# Swapping side chains on a nanobody against ribosomal protein L17

The surface this nanobody covered was a patch of beta strands, bordered by helices and a loop, on 50S ribosomal protein L17 from Candidatus Roizmanbacteria. All structures and outcomes here were computed, and none was measured in an experiment.

Target sequence: MRHRDKKVKFQKGKDANEMLMRKLAVNFLEHGHMVTTEKKAKAIKPFLEKCVNKAKRNAQSDQNVLKRYFVDKRHLEALVTQVAPALKSQTSGYLRLKRLEARGSDGAMMMRVEWAFPVLITWKKEKKAKEAKKPAPKEEVRK

Starting nanobody: QVQLQESGGGLVQPGGSLRLSCAASGTSDRPIYMGWYRQAPGKERELVASIYSEDFPDYAESVEGRFTISRDNVKNTLYLQMNSLKPEDTAMYYCRDRETRSWGQGTQVTVSS

Structure prediction before any mutation:
């Protein structure tokens, strides 16, 4: 998509897309499923499946890539120590997309993203006081 | 199979407010794609508001700015705060789990002077 709102041109397309994928991936791992638009669901599925494959292989290069995506080590540890073992007998197809009813305002096709095989993640509780604040970082996926 | 029970309907004057509740039970998974619908006499059931994932409400144009959908994930309860009610908001209001396509029984909202 062309964008020429302002003469200021920055590398927003690539960096913004990667940040979106990271957020969607973290959300999915924390809840074990998600509902989002078809576009986002179709983008996140291959991204997460690649992450699972890297966690299953778990070579140093794989760990380095995963650390870029999952800054909070709780997510990385869950991926390596709980997700990868639960999926060790599978080689692909770790996620399933299910079509849902379109969103009412604009008719966007909505999808549920879920694990295709049983994956149970046990989250180690941080001190609850530390997680009481949920900042809503101003993500400007602005043009 | 999710079971849905609406409450909070009633008779209210124009300009008034009501808060509808929908208690969800009968499943271990918390429903995450939920909606409120309404059906006026002689009309088709229409989507009024929906919520997907914890943070993303979506509204019909006719109610945007007046209605607020929200939920309490601890109680598994969906809410519809309805402000600045108008006679055309009079309808039976239904809660729906948009993943399982399950409906509640409905609660009547009547806006009349």

Numbering runs sequentially along each chain and follows no antibody scheme. The target's strands displayed hydrophobic Val35, Leu100 and Met110 alongside charged Glu101 and Arg112, while its loop ran from Ala102 through Ser105. The nanobody met them with its binding loops, CDR1, CDR2 and CDR3. A script chose each swap and applied it to the parent, meaning the best design so far.

## Ser53Asn

The first swap put asparagine at CDR2's Ser53, which hydrogen-bonded to the backbone of target Val35. The variant's predicted affinity trailed the parent's. It had no reliable pose, so its contacts were unknown, but the longer amide may have fitted poorly so close to the target's strand.

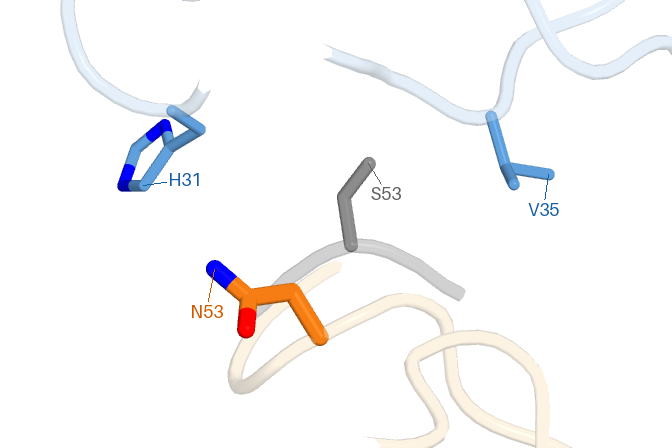
Ser53Asn laid onto the parent's pose, with the old side chain gray, the new one orange, and target His31 and Val35 blue. Dashes in these pictures mark polar contacts in a single prediction; the text goes by what most predictions agree on, which may be fewer bonds.

## Tyr33Trp

Tryptophan replaced CDR1's Tyr33, which lay against target Val35, Leu100 and Met110 and hydrogen-bonded to the backbone of target Glu101. The computed verdict was detrimental. The nanobody could not be placed with confidence, perhaps because the double ring was too bulky for this spot.

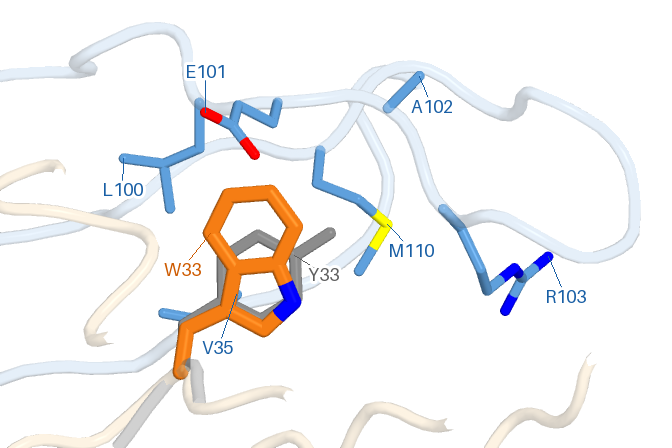
Tyr33Trp laid onto the parent's pose, by target Val35, Leu100, Glu101 and Met110.

## Arg96Pro

CDR3's Arg96, which formed a salt bridge with target Glu101, became proline. This variant was predicted to be a worse binder than the parent, and its pose was uncertain. Proline removes the charge and constrains the backbone, and either change could have been responsible.

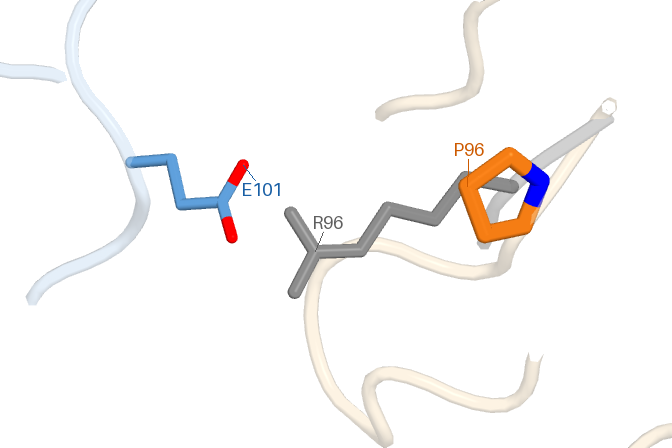
Arg96Pro laid onto the parent's pose, beside target Glu101.

## Tyr33Phe

This swap removed the hydroxyl from the nanobody's Tyr33, the residue that covered the target's hydrophobic patch and bonded to its Glu101 backbone. Predicted affinity exceeded the parent's, and the variant became the new parent. Phe33 rested against target Val35, Leu100, Glu101 and Met110. The lost hydrogen bond may not have repaid the cost of taking a hydroxyl out of water.

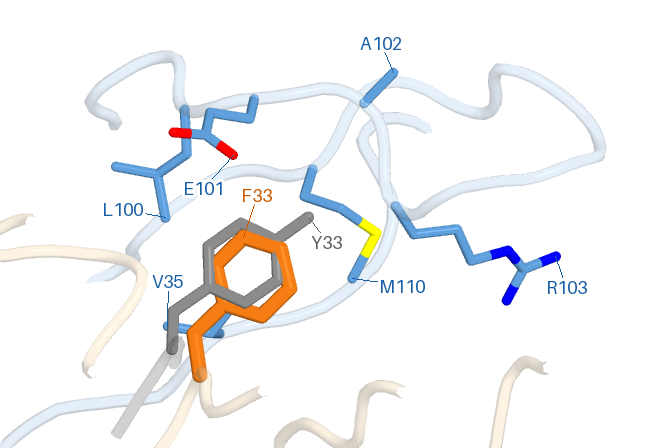
Tyr33Phe with target Val35, Leu100, Glu101 and Met110.

## Phe56Tyr

CDR2's Phe56, which had no lasting contact with the target, became tyrosine. The computed effect was negligible, and the parent stayed. Tyr56 found no steady partner either, which suggested that the added hydroxyl had little to do.

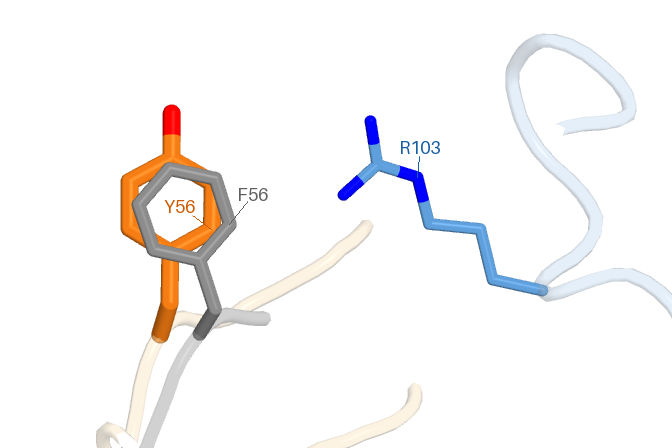
Phe56Tyr near target Arg103.

## Glu99Asn

Asparagine replaced CDR3's Glu99, which leaned on target Val35 and Leu100 and formed a salt bridge with target Arg112. The variant was modelled as a far worse binder than the parent. No trustworthy pose emerged, probably because a shorter, neutral side chain could not replace the charge pairing.

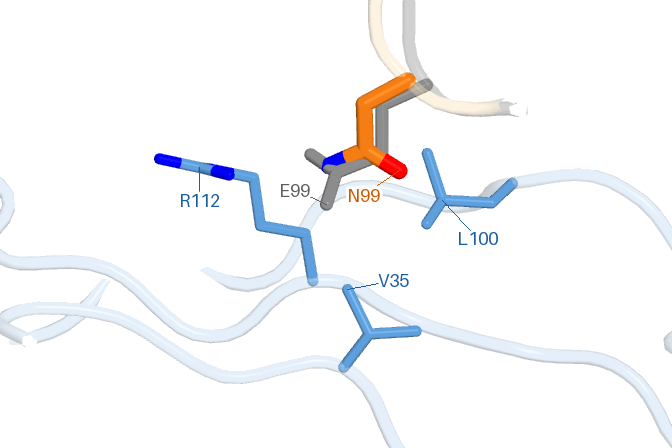
Glu99Asn laid onto the parent's pose, by target Val35, Leu100 and Arg112.

## Arg98Leu

Leucine took the place of CDR3's Arg98, which paired with target Glu101 and hydrogen-bonded to the target's backbone at Ala102 and Arg103. Expected affinity fell far below the parent's. The pose was unresolved, plausibly because leucine offers neither a charge nor side-chain hydrogen bonds to hold that loop.

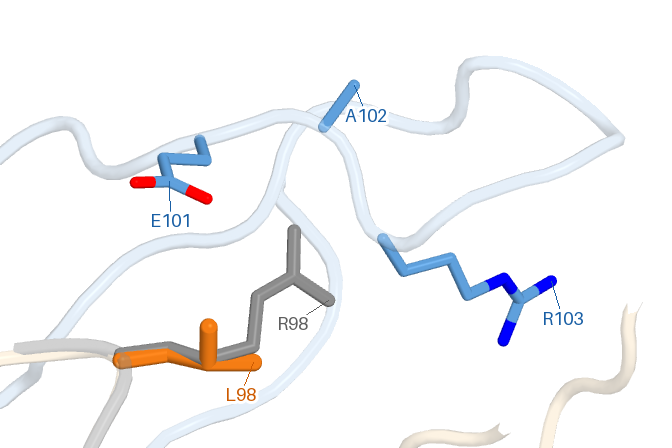
Arg98Leu laid onto the parent's pose, by target Glu101, Ala102 and Arg103.

## Tyr52Ser

CDR2's Tyr52 pressed against target Val35, Thr36 and Met110 and hydrogen-bonded to target Arg103. It was swapped for serine. The computed verdict was strongly beneficial, and this variant, still carrying Phe33, became the parent.

Ser52 only grazed target Val35 and Met110, but its neighbours found new partners. The nanobody's Glu54 left target Leu24, settled against target Lys40 and formed a salt bridge with target Arg103, while its Asp55 paired with target Lys23. Removing the ring apparently let the acidic part of CDR2 reach these basic residues.

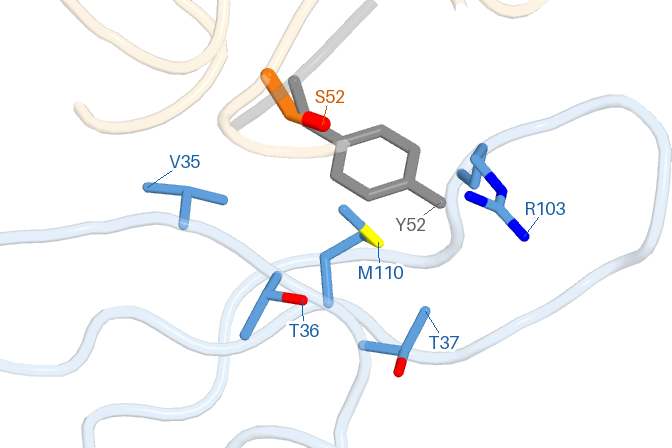
Tyr52Ser with target Val35, Thr36, Thr37, Arg103 and Met110.

## Asp58Trp

Tryptophan replaced CDR2's Asp58, which touched target Arg103 and Ser105 and hydrogen-bonded to that serine's side chain and backbone. The variant was predicted to bind far worse than the parent. The nanobody adopted a different pose, with Trp58 against target Asn27. The large ring probably could not reproduce aspartate's polar fit to the loop.

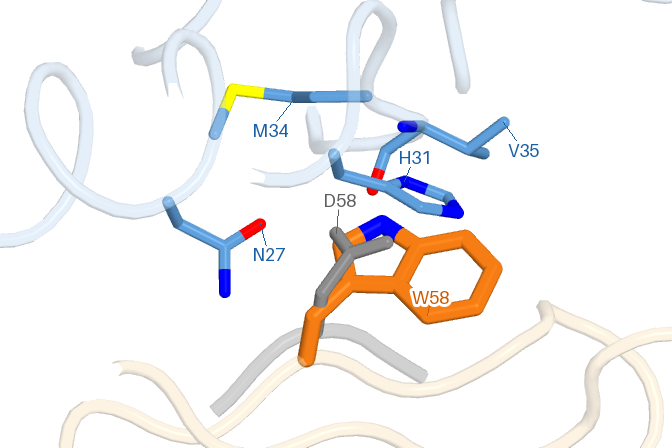
Asp58Trp with the parent laid onto the variant's pose, near target Asn27, His31, Met34 and Val35.

## Phe33Trp

The nanobody's Phe33, seated on target Val35, Leu100, Glu101 and Met110, became tryptophan. Predicted affinity trailed the parent's by a wide margin.

Trp33 kept the same partners, and the nanobody's Ile32 gained contact with target His31. However, its Asp55 and Arg96 lost their salt bridges to target Lys23 and Glu101, and its Asp58 lost the bond to the backbone of target Ser105. The larger ring may have nudged the other loops out of position.

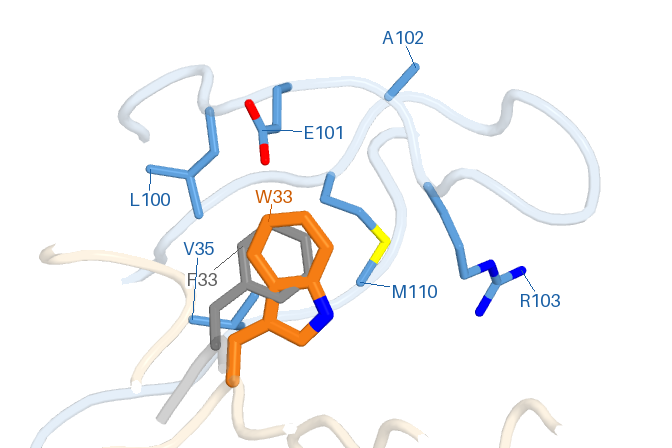
Phe33Trp with target Val35, Leu100, Glu101 and Met110.

## Ser53Asn beside Ser52

Asparagine again replaced the nanobody's Ser53, which in this parent lay against target Met34 and Val35 and bonded to the Val35 backbone through its own backbone and side chain. The swap was computed to be strongly detrimental.

Asn53 kept those contacts and added a hydrogen bond to target Asn27, while the nanobody's Arg98 lost its bond to the backbone of target Arg103. Crowding was possible, but the contacts did not explain so large a drop.

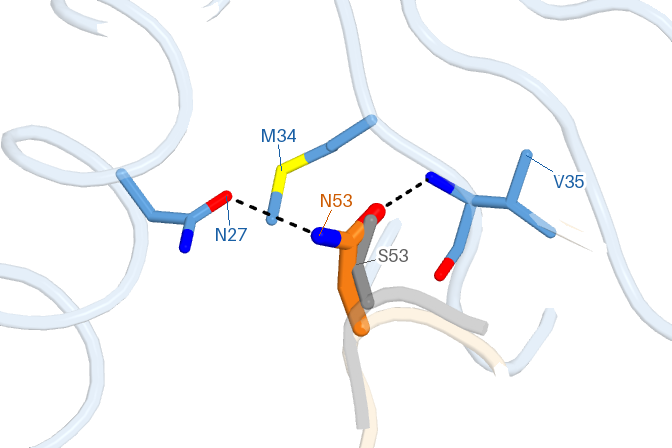
Ser53Asn with target Asn27, Met34 and Val35.

## Phe56Asp

The nanobody's Phe56, still without a steady target partner, became aspartate. This variant was modelled as a much weaker binder than the parent. Asp56 just brushed target Arg103, and the nanobody's Glu54 and Asp55 lost their salt bridges to target Arg103 and Lys23. Since tyrosine had been tolerated in an earlier parent, a ring here may have supported the loop's shape, or the extra acid may have repelled its neighbours.

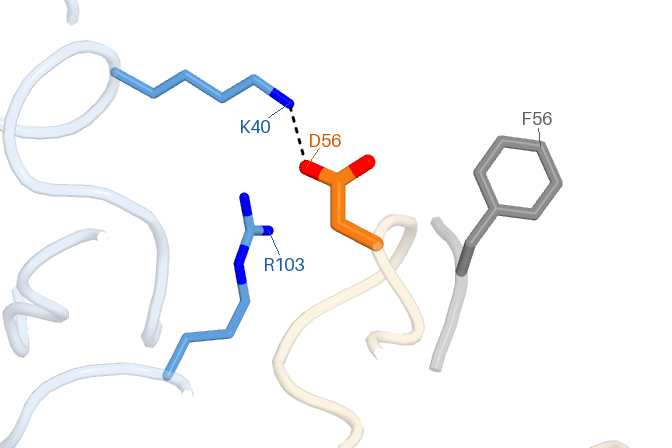
Phe56Asp with target Lys40 and Arg103.

## Asp29Asn

CDR1's Asp29, which formed a salt bridge with target Arg112, became asparagine. Expected affinity fell short of the parent's. Asn29 made only glancing contact with that arginine, and the nanobody's Glu99 shifted from target Val35 to Leu100. With size nearly unchanged, the missing charge was the likely cause.

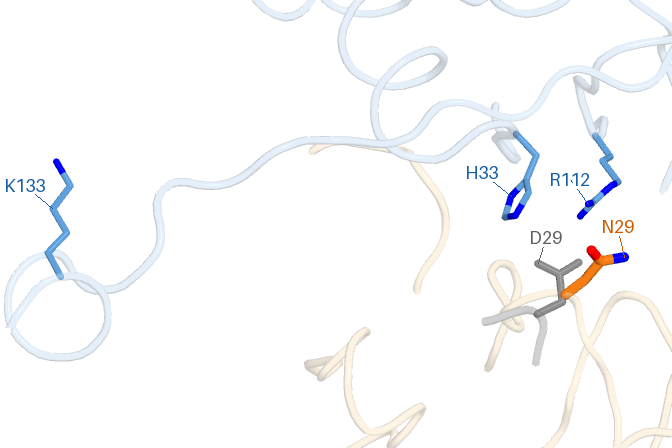
Asp29Asn with target His33, Arg112 and Lys133.

## Glu99Asp

Aspartate replaced the nanobody's Glu99, which touched target Val35 and paired with target Arg112. The computed effect was severely detrimental, and no dependable pose was found. Aspartate kept the charge but, like asparagine, was shorter, suggesting that this position needed glutamate's reach.

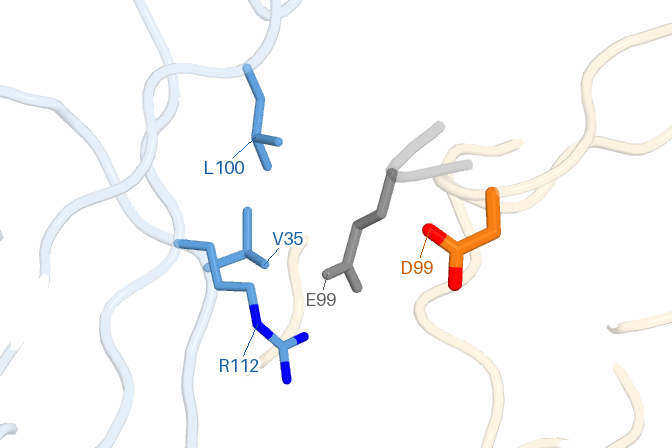
Glu99Asp laid onto the parent's pose, by target Val35, Leu100 and Arg112.

## Tyr59Leu

CDR2's Tyr59, which skimmed target Ser105, became leucine. The variant was predicted to bind about as well as the parent and was not carried forward. Leu59 had no consistent target contact, so this position seemed peripheral.

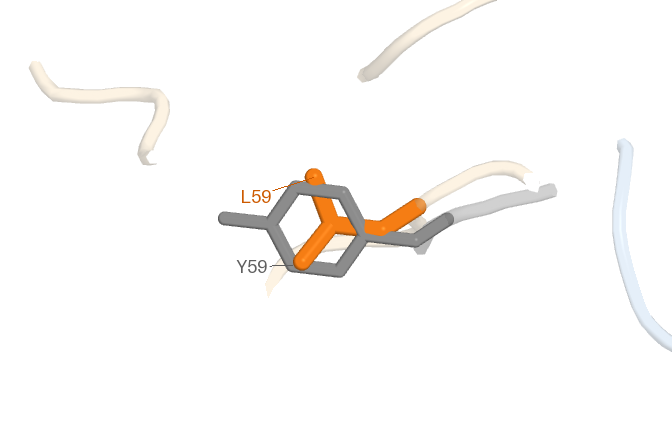
Tyr59Leu, with no target residue near enough to be drawn.

## Asp58Gly

Glycine replaced the nanobody's Asp58, which sat against target Arg103 and hydrogen-bonded to target Ser105. Predicted affinity lagged far behind the parent's, and the pose was uncertain. With both glycine and tryptophan faring badly, the likeliest common cause was the loss of aspartate's hydrogen bonds.

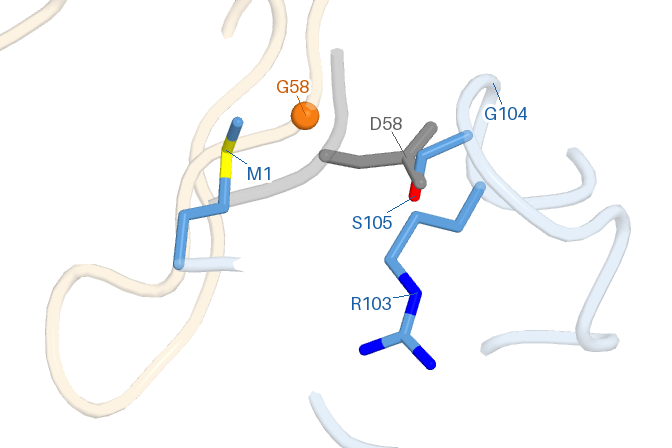
Asp58Gly with target Arg103, Gly104 and Ser105.

## Ile32Leu

CDR1's Ile32, nestled against target His33 and Val35, became its isomer leucine. The result was a far worse predicted binder than the parent.

Leu32 touched target His31 and His33 but left Val35, and the nanobody's Asp29 also met target His33. In CDR2, Glu54 and Asp55 lost their salt bridges to target Arg103 and Lys23. Moving the side chain's branch point may have changed how the whole nanobody sat.

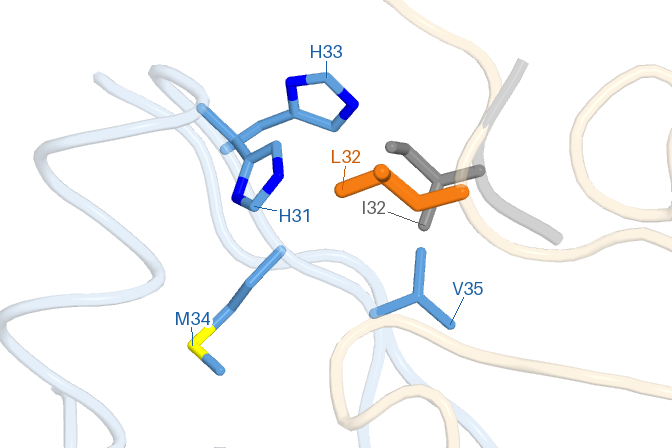
Ile32Leu with target His31, His33, Met34 and Val35.

## Ser52Gly

The nanobody's Ser52, in light contact with target Val35 and Met110, became glycine. The computed verdict was strongly detrimental.

Gly52 only brushed target Val35, and the nanobody's Ile32 picked up target His31. In CDR2, Glu54 lost its hydrogen bond to target Thr36 and its salt bridge to target Arg103. Neighbouring Asp55 traded target Lys23 for Lys40 and bonded through its own backbone to target Arg103. Serine may have been small enough to let the loop approach, without the flexibility that let it rearrange with glycine.

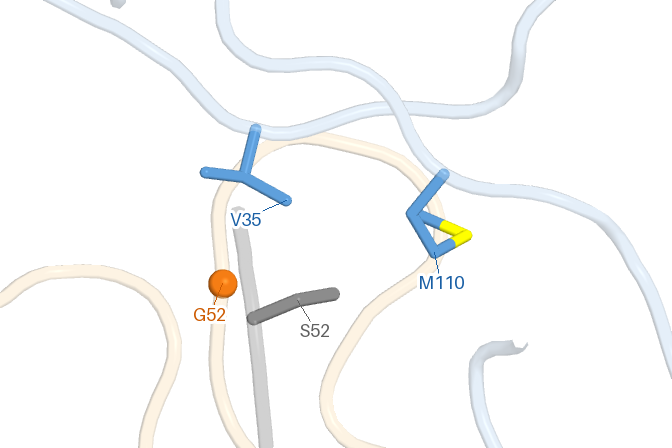
Ser52Gly with target Val35 and Met110.

## The final design: Tyr33Phe and Tyr52Ser

The best design carried Tyr33Phe and Tyr52Ser. It was predicted to bind far better than the starting nanobody, although confidence in its modelled interface was only moderate.

Final sequence: QVQLQESGGGLVQPGGSLRLSCAASGTSDRPIFMGWYRQAPGKERELVASISSEDFPDYAESVEGRFTISRDNVKNTLYLQMNSLKPEDTAMYYCRDRETRSWGQGTQVTVSS

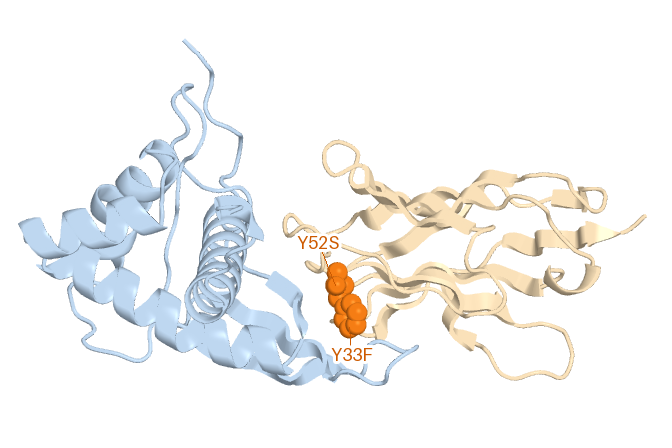
The final complex, with the target pale blue, the nanobody pale orange, and its Phe33 and Ser52 side chains as orange spheres.

## What this target wants from a binder

The predictions favored a closely fitted hydrophobic centre, with the binder's Phe33 over target Val35, Leu100 and Met110, and its Ile32 against target His33 and Val35. In CDR2 they favored serine at 53, bonded to the target's strand, and serine at 52, which seemed to help its neighbours reach the target.

Around that centre they favored matched charges and hydrogen bonds. The binder's Asp29 and the longer Glu99 met target Arg112, and its Arg96 and Arg98 met target Glu101. Its Glu54 and Asp55 paired with target Lys40, Arg103 and Lys23, while its Asp58 held target Ser105. Binder position 56 tolerated tyrosine, and 59 tolerated leucine.

The predictions argued against tryptophan at binder position 33, leucine at 32, asparagine at 53, aspartate at 56, and either tyrosine or glycine at 52. They also disfavored removing the charged side chains at 29, 58, 96, 98 and 99, or even shortening the last of these.